Q: The target is kinesin light chain from Rotaria, possibly a single domain of it: MGDYSKALEFYQKALKIYEISRPPNHPELAGSYNNIGSVYNNMGDYSKALEFYQKALKIDEISQPSTHPDLATSYNNIGDVYNSMGDYSKALEFHQKALKIRENALPPNHHDFAQSYNNIGMVYSGKGDYSKALSFLEKALVIFQKSLAPNHLHIKMVTNSIDDVKKKM

The starting nanobody, numbered sequentially like the target, is: QVQLVESGGGLVQAGGSLRLSCAASRSIFRRLPVGWYRQAPGKQRELVADIITVSMTAYADSVKGRFTIARDNAKNTAYLQMNSLKPEDTAVYYCNAYPIEDPEESLWGQGTQVTVSS

The two are predicted to dock like this:
Amino acid sequence: MGDYSKALEFYQKALKIYEISRPPNHPELAGSYNNIGSVYNNMGDYSKALEFYQKALKIDEISQPSTHPDLATSYNNIGDVYNSMGDYSKALEFHQKALKIRENALPPNHHDFAQSYNNIGMVYSGKGDYSKALSFLEKALVIFQKSLAPNHLHIKMVTNSIDDVKKKM
Amino acid sequence: QVQLVESGGGLVQAGGSLRLSCAASRSIFRRLPVGWYRQAPGKQRELVADIITVSMTAYADSVKGRFTIARDNAKNTAYLQMNSLKPEDTAVYYCNAYPIEDPEESLWGQGTQVTVSS
């Protein structure tokens, strides 16, 4: 509880500065909204998490082309909240939107693909579709293994997720 | 050329908090994953926190629940919020920004000293 409160205080102070000093729909506001949304999602306040992520999405839809990576980030963040709520159908919808943007905008093996694959895999794990979960998590692992040291924290994280899915199969 | 400058280190009593900053000179930093490493005297440098995106973070077991990595892409800055500090956290802390598709192009800061007194 205290750790989330301190993070929230940090991001809320930054947001106040940007709201005073920036025009409406400025990209810095979207970043601030995303940071606050992430804290509320971790706290389990999904209503507040969605509120702030939708504010960020609105800014990105107004100010960015439809292929911009920041728009994919906004869709991914909303997908994460729906996954936390157990609404796997909506979680997949938003994560697939993020993945489609990334496929059209980014080179192969970009780390954003690993994020999309990991998150889609985690949604399928939540749904109980462990075969699809494993397939997507292994795609994320392949990307990380091409660039990261074998003991890197993100490789450990994805490997643990793969092991957890395998135990449930 | 991207330059990384760490700041926010210092002396703090056990149980206290510090926030480290890693500021970049160029906007390309906003798209790069960032890791925080630490190196205590006589020990190997260890990765303690890493952020690829705002929702994709990872932490070493020794700091999980106490440290939080974050970024503010508008300021080309990454942060490490360190809470409930212990004397064992005493080290020089380095930030690392790295293109995951070309990790040999990684950038390192010069480090900032964190000292935690009992």

A: All structures and binding effects here are computed predictions, not experimental findings.

Q: Is the nanobody mutant Thr53Ile + Tyr59Val + Tyr98Asn + Pro103Leu predicted to bind more strongly than this starting template?

A: No, more weakly. In the template, CDR2's Thr53 hydrogen-bonds to target Gln115, and framework-adjacent Tyr59 grazes target Leu153. CDR3's Tyr98 and Pro103 rest against target Leu148 and Ser147. Isoleucine cannot make threonine's side-chain bond, but the mutant has no reliable pose, and no single mutation can be blamed.

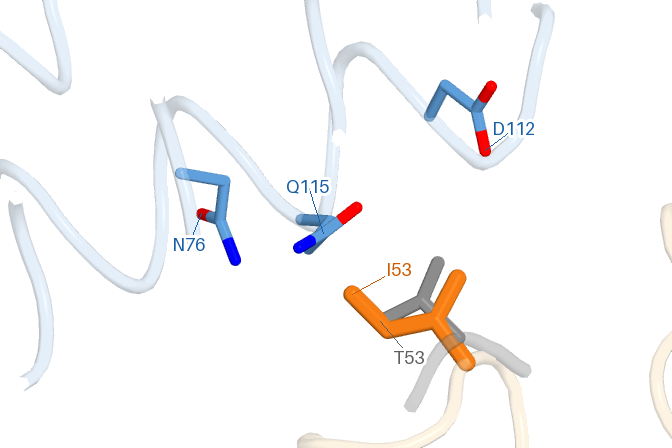
Thr53Ile is shown with the old side chain in gray, the new one in orange, and target Asn76, Asp112 and Gln115 in blue. Each close-up shows one of several predicted models, with close polar atoms joined by dashes; the text goes by what most predictions agree on, which may be fewer bonds.

Q: Categorise the predicted effect of Thr53His: affinity-enhancing, affinity-reducing or affinity-neutral.

A: Affinity-enhancing. Histidine keeps the hydrogen bond to target Gln115 and also touches and bonds to target Asp112. Its longer, polar side chain seems to suit these neighboring helix residues. This mutant becomes the template.

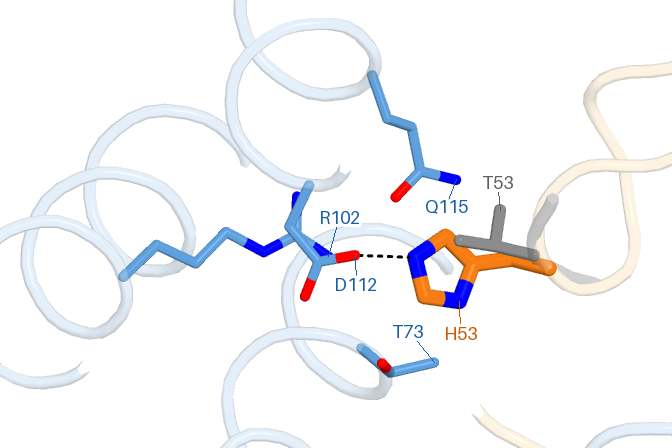
Thr53His is shown with target Arg102, Asp112 and Gln115.

Q: Does Pro33Ser + Glu101Asp leave predicted binding unchanged?

A: No, it goes down. CDR1's Pro33 lies against target His111, and CDR3's Glu101 hydrogen-bonds to target His110 and His111. Serine may loosen the loop and aspartate has less reach, but without a dependable pose the cause stays open.

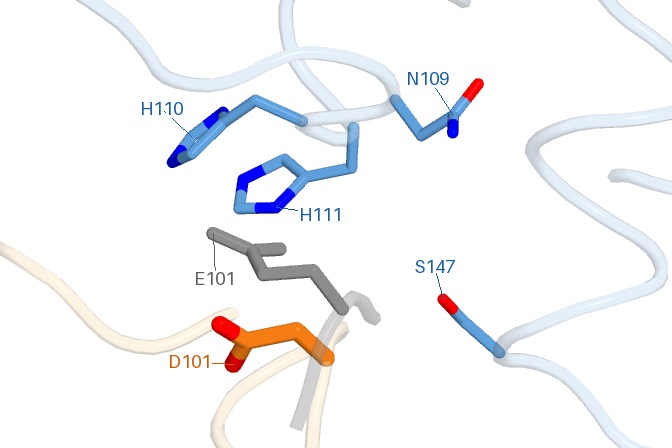
Glu101Asp is shown with target His110 and His111.

Q: Is the Met56Thr mutant expected to bind less or more avidly than the template?

A: Far less avidly. CDR2's Met56 stretches across target Gln115, Asn118, Phe144 and Met157. The mutant cannot be placed with confidence, but short, branched threonine probably fails to cover that partly hydrophobic surface.

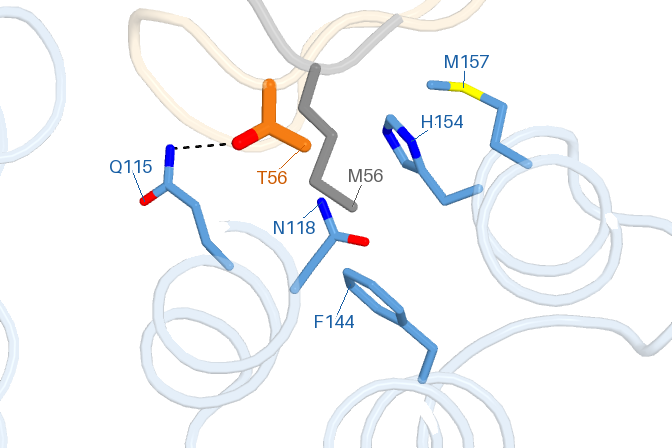
Met56Thr is shown with target Gln115, Asn118, Phe144 and Met157.

Q: How would predicted binding shift with Ile100Val + Pro103Ile?

A: It would likely weaken. CDR3's Ile100 nestles against target His111, Phe144 and Leu148, while its backbone bonds to target Ser147, which the binder's Pro103 also touches. Valine offers less bulk, and losing proline may relax the loop. Either could matter, and the new pose is uncertain.

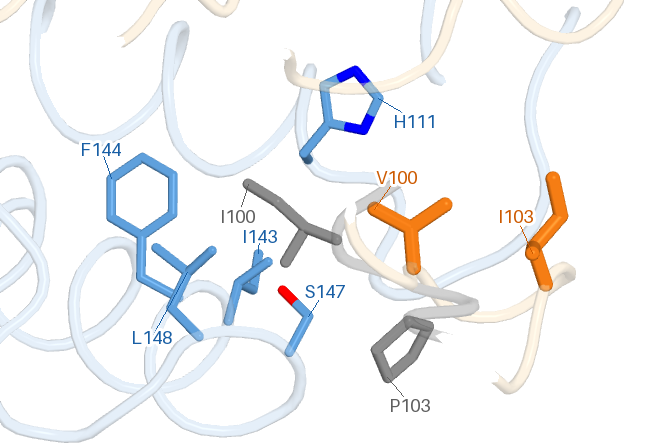
Ile100Val + Pro103Ile is shown with target His111, Phe144, Ser147 and Leu148.

Q: Assume Glu101Gln is introduced. Is binding predicted to drop?

A: No, it is predicted to stay about level. Glutamine gives up the hydrogen bonds to target His110 and His111 and only brushes His110. Elsewhere, binder Ser55 gains bonds to target Asn76 and Gln115, while binder Arg30 loses its salt bridge to target Asp70. Glutamate's charge therefore looks dispensable. The template stays.

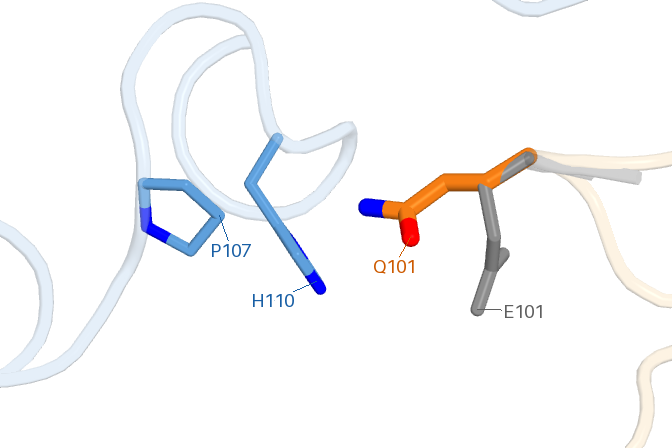
Glu101Gln is shown with target Pro107 and His110, the old binder laid onto the new pose.

Q: Is Arg30Ser + Glu101Asp a stronger binder than the template in the predictions?

A: No, weaker. Serine cannot replace the salt bridge from CDR1's Arg30 to target Asp70, and aspartate shortens the side chain that reaches target His110 and His111. No trustworthy pose emerges. Since that bridge also vanishes harmlessly with Glu101Gln, its loss may not be the explanation.

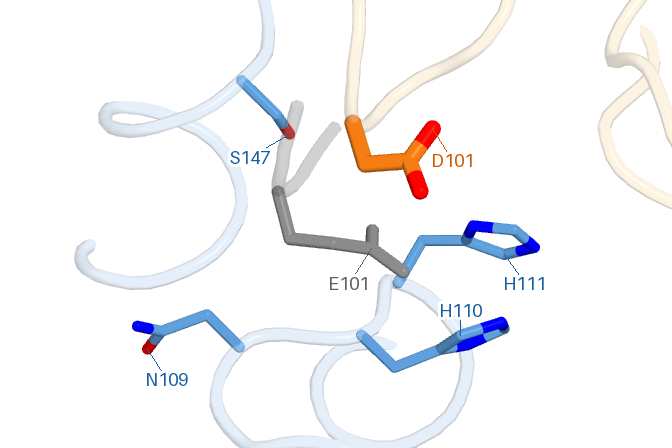
Glu101Asp is shown with target Asn109, His110 and His111.

Q: How do the predictions categorise Asp50Asn + Pro103Leu?

A: Strongly affinity-reducing. CDR2's Asp50 sits against target His152 and His154, hydrogen-bonding to the latter. Neutral asparagine may partner these histidines less well. However, the proline beside target Ser147 is replaced too, and the mutant's placement is unresolved.

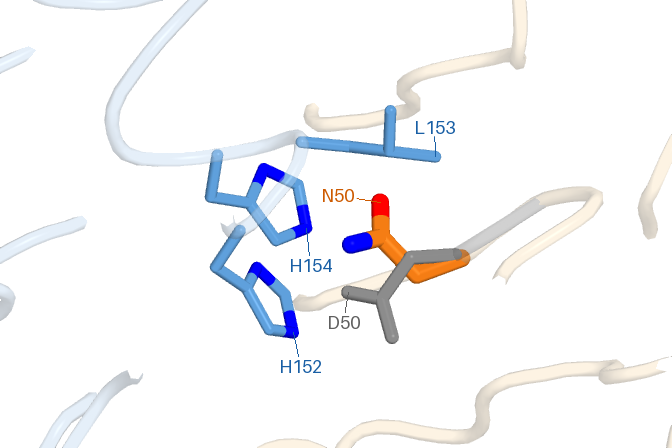
Asp50Asn is shown with target His152, Leu153 and His154, the mutant laid onto the earlier design's pose.

Q: Does Thr57Ile + Ile100Leu leave computed binding unchanged?

A: No, it goes up. CDR2's position 57 only skims target His154 and Met157, before and after. Leu100 retains isoleucine's contacts and backbone bond, and now also leans on target Ser147. Binder Ile52 gains contact with target His111, and binder Val54 with target Ser38. Leucine's shape may fit better, though neither mutation is tested alone. Both enter the template.

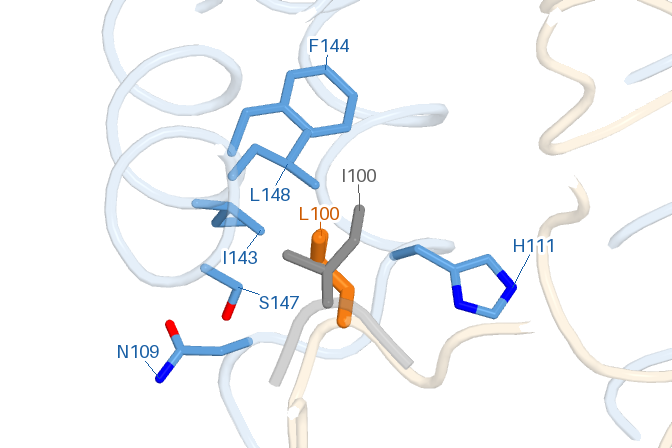
Ile100Leu is shown with target His111, Phe144, Ser147 and Leu148.

Q: Is Ile51Asn + Ile52Phe + Ser55Pro + Pro103Thr modelled as binding less or more avidly?

A: Far less avidly. In CDR2, Ile51 is marginal to the interface, Ile52 fits against target His111, Phe144 and His154, and Ser55 bonds to target Asp80 and Gln115. Phenylalanine might crowd its site, proline removes a hydroxyl and constrains the backbone, and CDR3 loses its own proline. With no credible pose, these remain guesses.

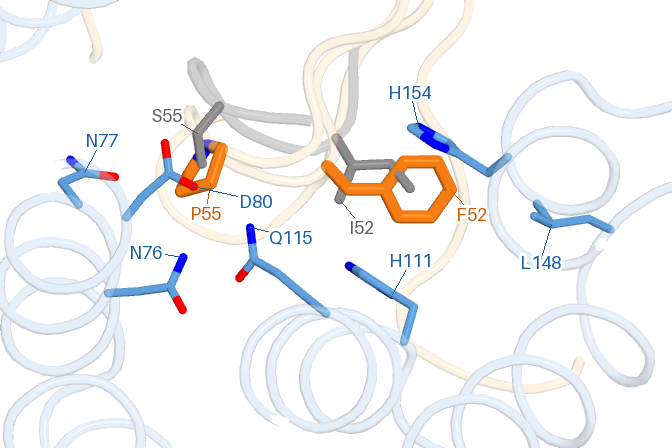
Ile52Phe + Ser55Pro is shown with target Asp80, His111, Gln115 and His154.

Q: How would predicted binding shift if the binder took on His53Arg?

A: It would likely weaken. Histidine hydrogen-bonds to target Asp112 and Gln115. Arginine forms a salt bridge with Asp112 and still touches Gln115, but no longer bonds to it. It also brings positive charge close to target Arg102, and that repulsion plausibly helps outweigh the bridge.

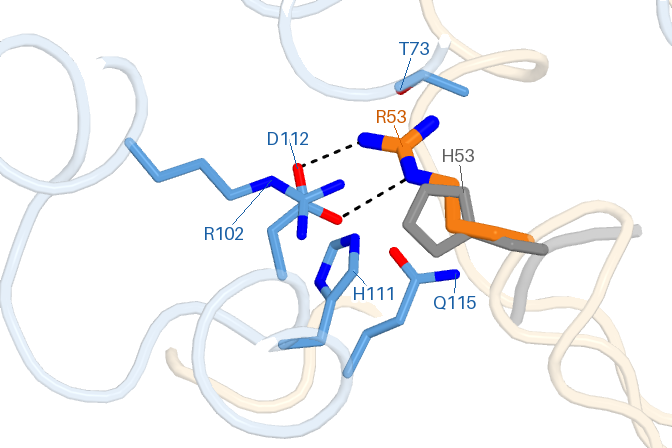
His53Arg is shown with target Arg102, Asp112 and Gln115.

Q: Assume Arg31Tyr + Asp50Asn + Leu100Ile + Glu101Asp is introduced. Is binding predicted to drop?

A: Yes, sharply. CDR1's Arg31 forms a salt bridge with target Asp70, which tyrosine cannot do. The other mutations alter side chains facing target His154, Phe144 and His110, respectively. No convincing pose results. Asp50Asn again accompanies a large loss, which is suggestive but does not isolate it.

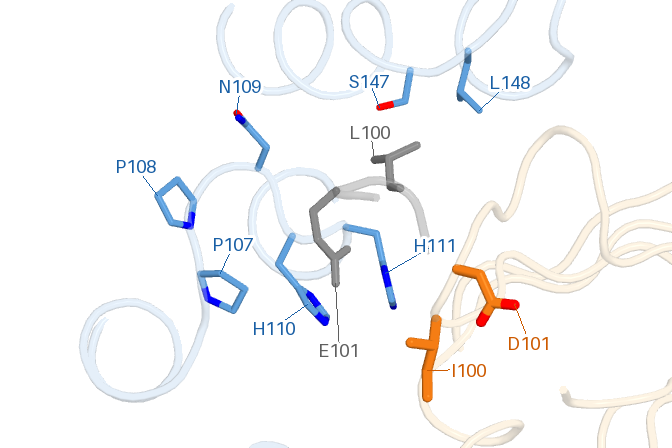
Leu100Ile + Glu101Asp is shown with target His110, His111 and Leu148, the mutant laid onto the earlier design's pose.

Q: Is Met56Ile predicted to be a stronger binder than the template?

A: No, weaker. Isoleucine still meets target Gln115 and Phe144 and adds His154, but loses Asn118 and Met157. Binder Ser55 also trades its bond to target Asp80 for one to Asn119. Together with Met56Thr, this suggests that the site prefers a long, flexible side chain, and hydrophobicity alone is not enough.

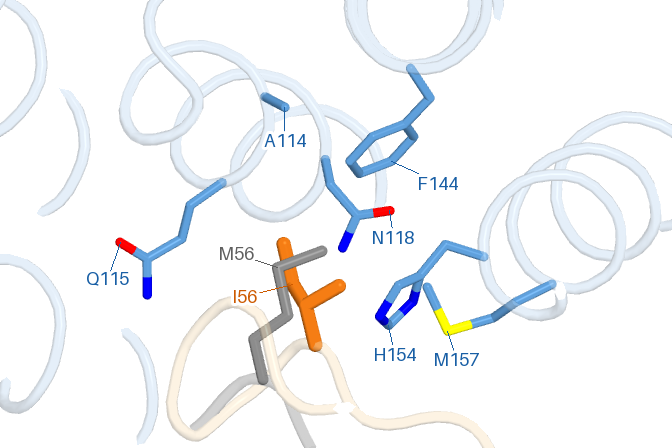
Met56Ile is shown with target Asn118, Phe144, His154 and Met157.

Q: Categorise Ser55Gly by its predicted effect on affinity.

A: Affinity-reducing. Serine hydrogen-bonds to target Asp80 and Gln115, whereas glycine makes only glancing contact with them. In this template, the hydroxyl appears to help anchor CDR2.

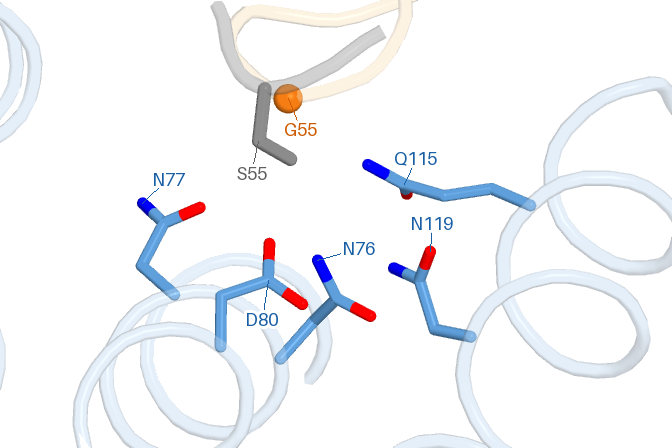
Ser55Gly is shown with target Asp80 and Gln115.

Q: Does Ile52Leu + Val54Thr + Ser55Gly + Glu101Asp leave predicted binding unchanged?

A: No, it goes up, and the pose shifts. Leu52 keeps target Phe144 and His154 but leaves His111. Where Val54 touches target Ser38, Thr54 instead lies against target Asp112, bonding to Gln115 and, through its backbone, to Thr73. Gly55 and Asp101 make little contact. Binder Asp50 gains a bond to target His152, while binder Arg31 loses its bridge to target Asp70.

Threonine may take over serine's polar role, which would explain why glycine is tolerated here, but no mutation can be credited alone. All four are carried forward.

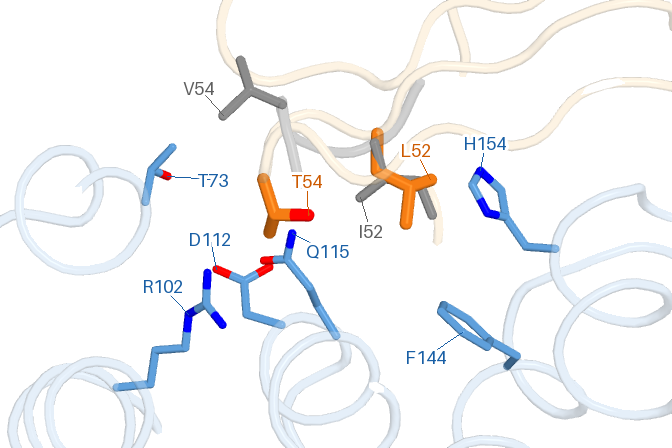
Val54Thr + Ile52Leu is shown with target Thr73, Asp112, Gln115, Phe144 and His154, the old binder laid onto the new pose.

Q: Which design is best overall?

A: That last mutant, which carries Ile52Leu + Thr53His + Val54Thr + Ser55Gly + Thr57Ile + Ile100Leu + Glu101Asp. It is predicted to bind far better than the start, with moderate confidence in the interface.

Its sequence is: QVQLVESGGGLVQAGGSLRLSCAASRSIFRRLPVGWYRQAPGKQRELVADILHTGMIAYADSVKGRFTIARDNAKNTAYLQMNSLKPEDTAVYYCNAYPLDDPEESLWGQGTQVTVSS

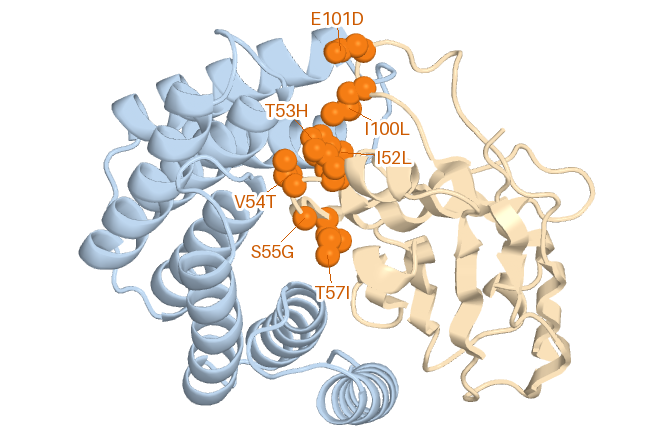
The final complex is shown with the target in pale blue, the binder in pale orange and side chains that differ from the start as orange spheres.

Q: What does this target want from a binder?

A: The predictions favor an interface centered on CDR2. Polar side chains, His53 and Thr54, suit target Asp112 and Gln115. Long, flexible Met56 spans target Asn118, Phe144 and Met157, with aliphatic Leu52 also against Phe144. Acidic Asp50 pairs with target His152 and His154.

In CDR3, Tyr98 and Leu100 cover target Leu148. Framework residues, including Tyr79 and Asn83, add contacts around target Phe10 and Asp3, though none is varied.

The predictions disfavor arginine at binder position 53, threonine or isoleucine at 56, and removing Ser55's hydroxyl without compensating changes. Replacing binder Asp50 or Pro103 also looks risky, although that evidence comes only from combined mutations.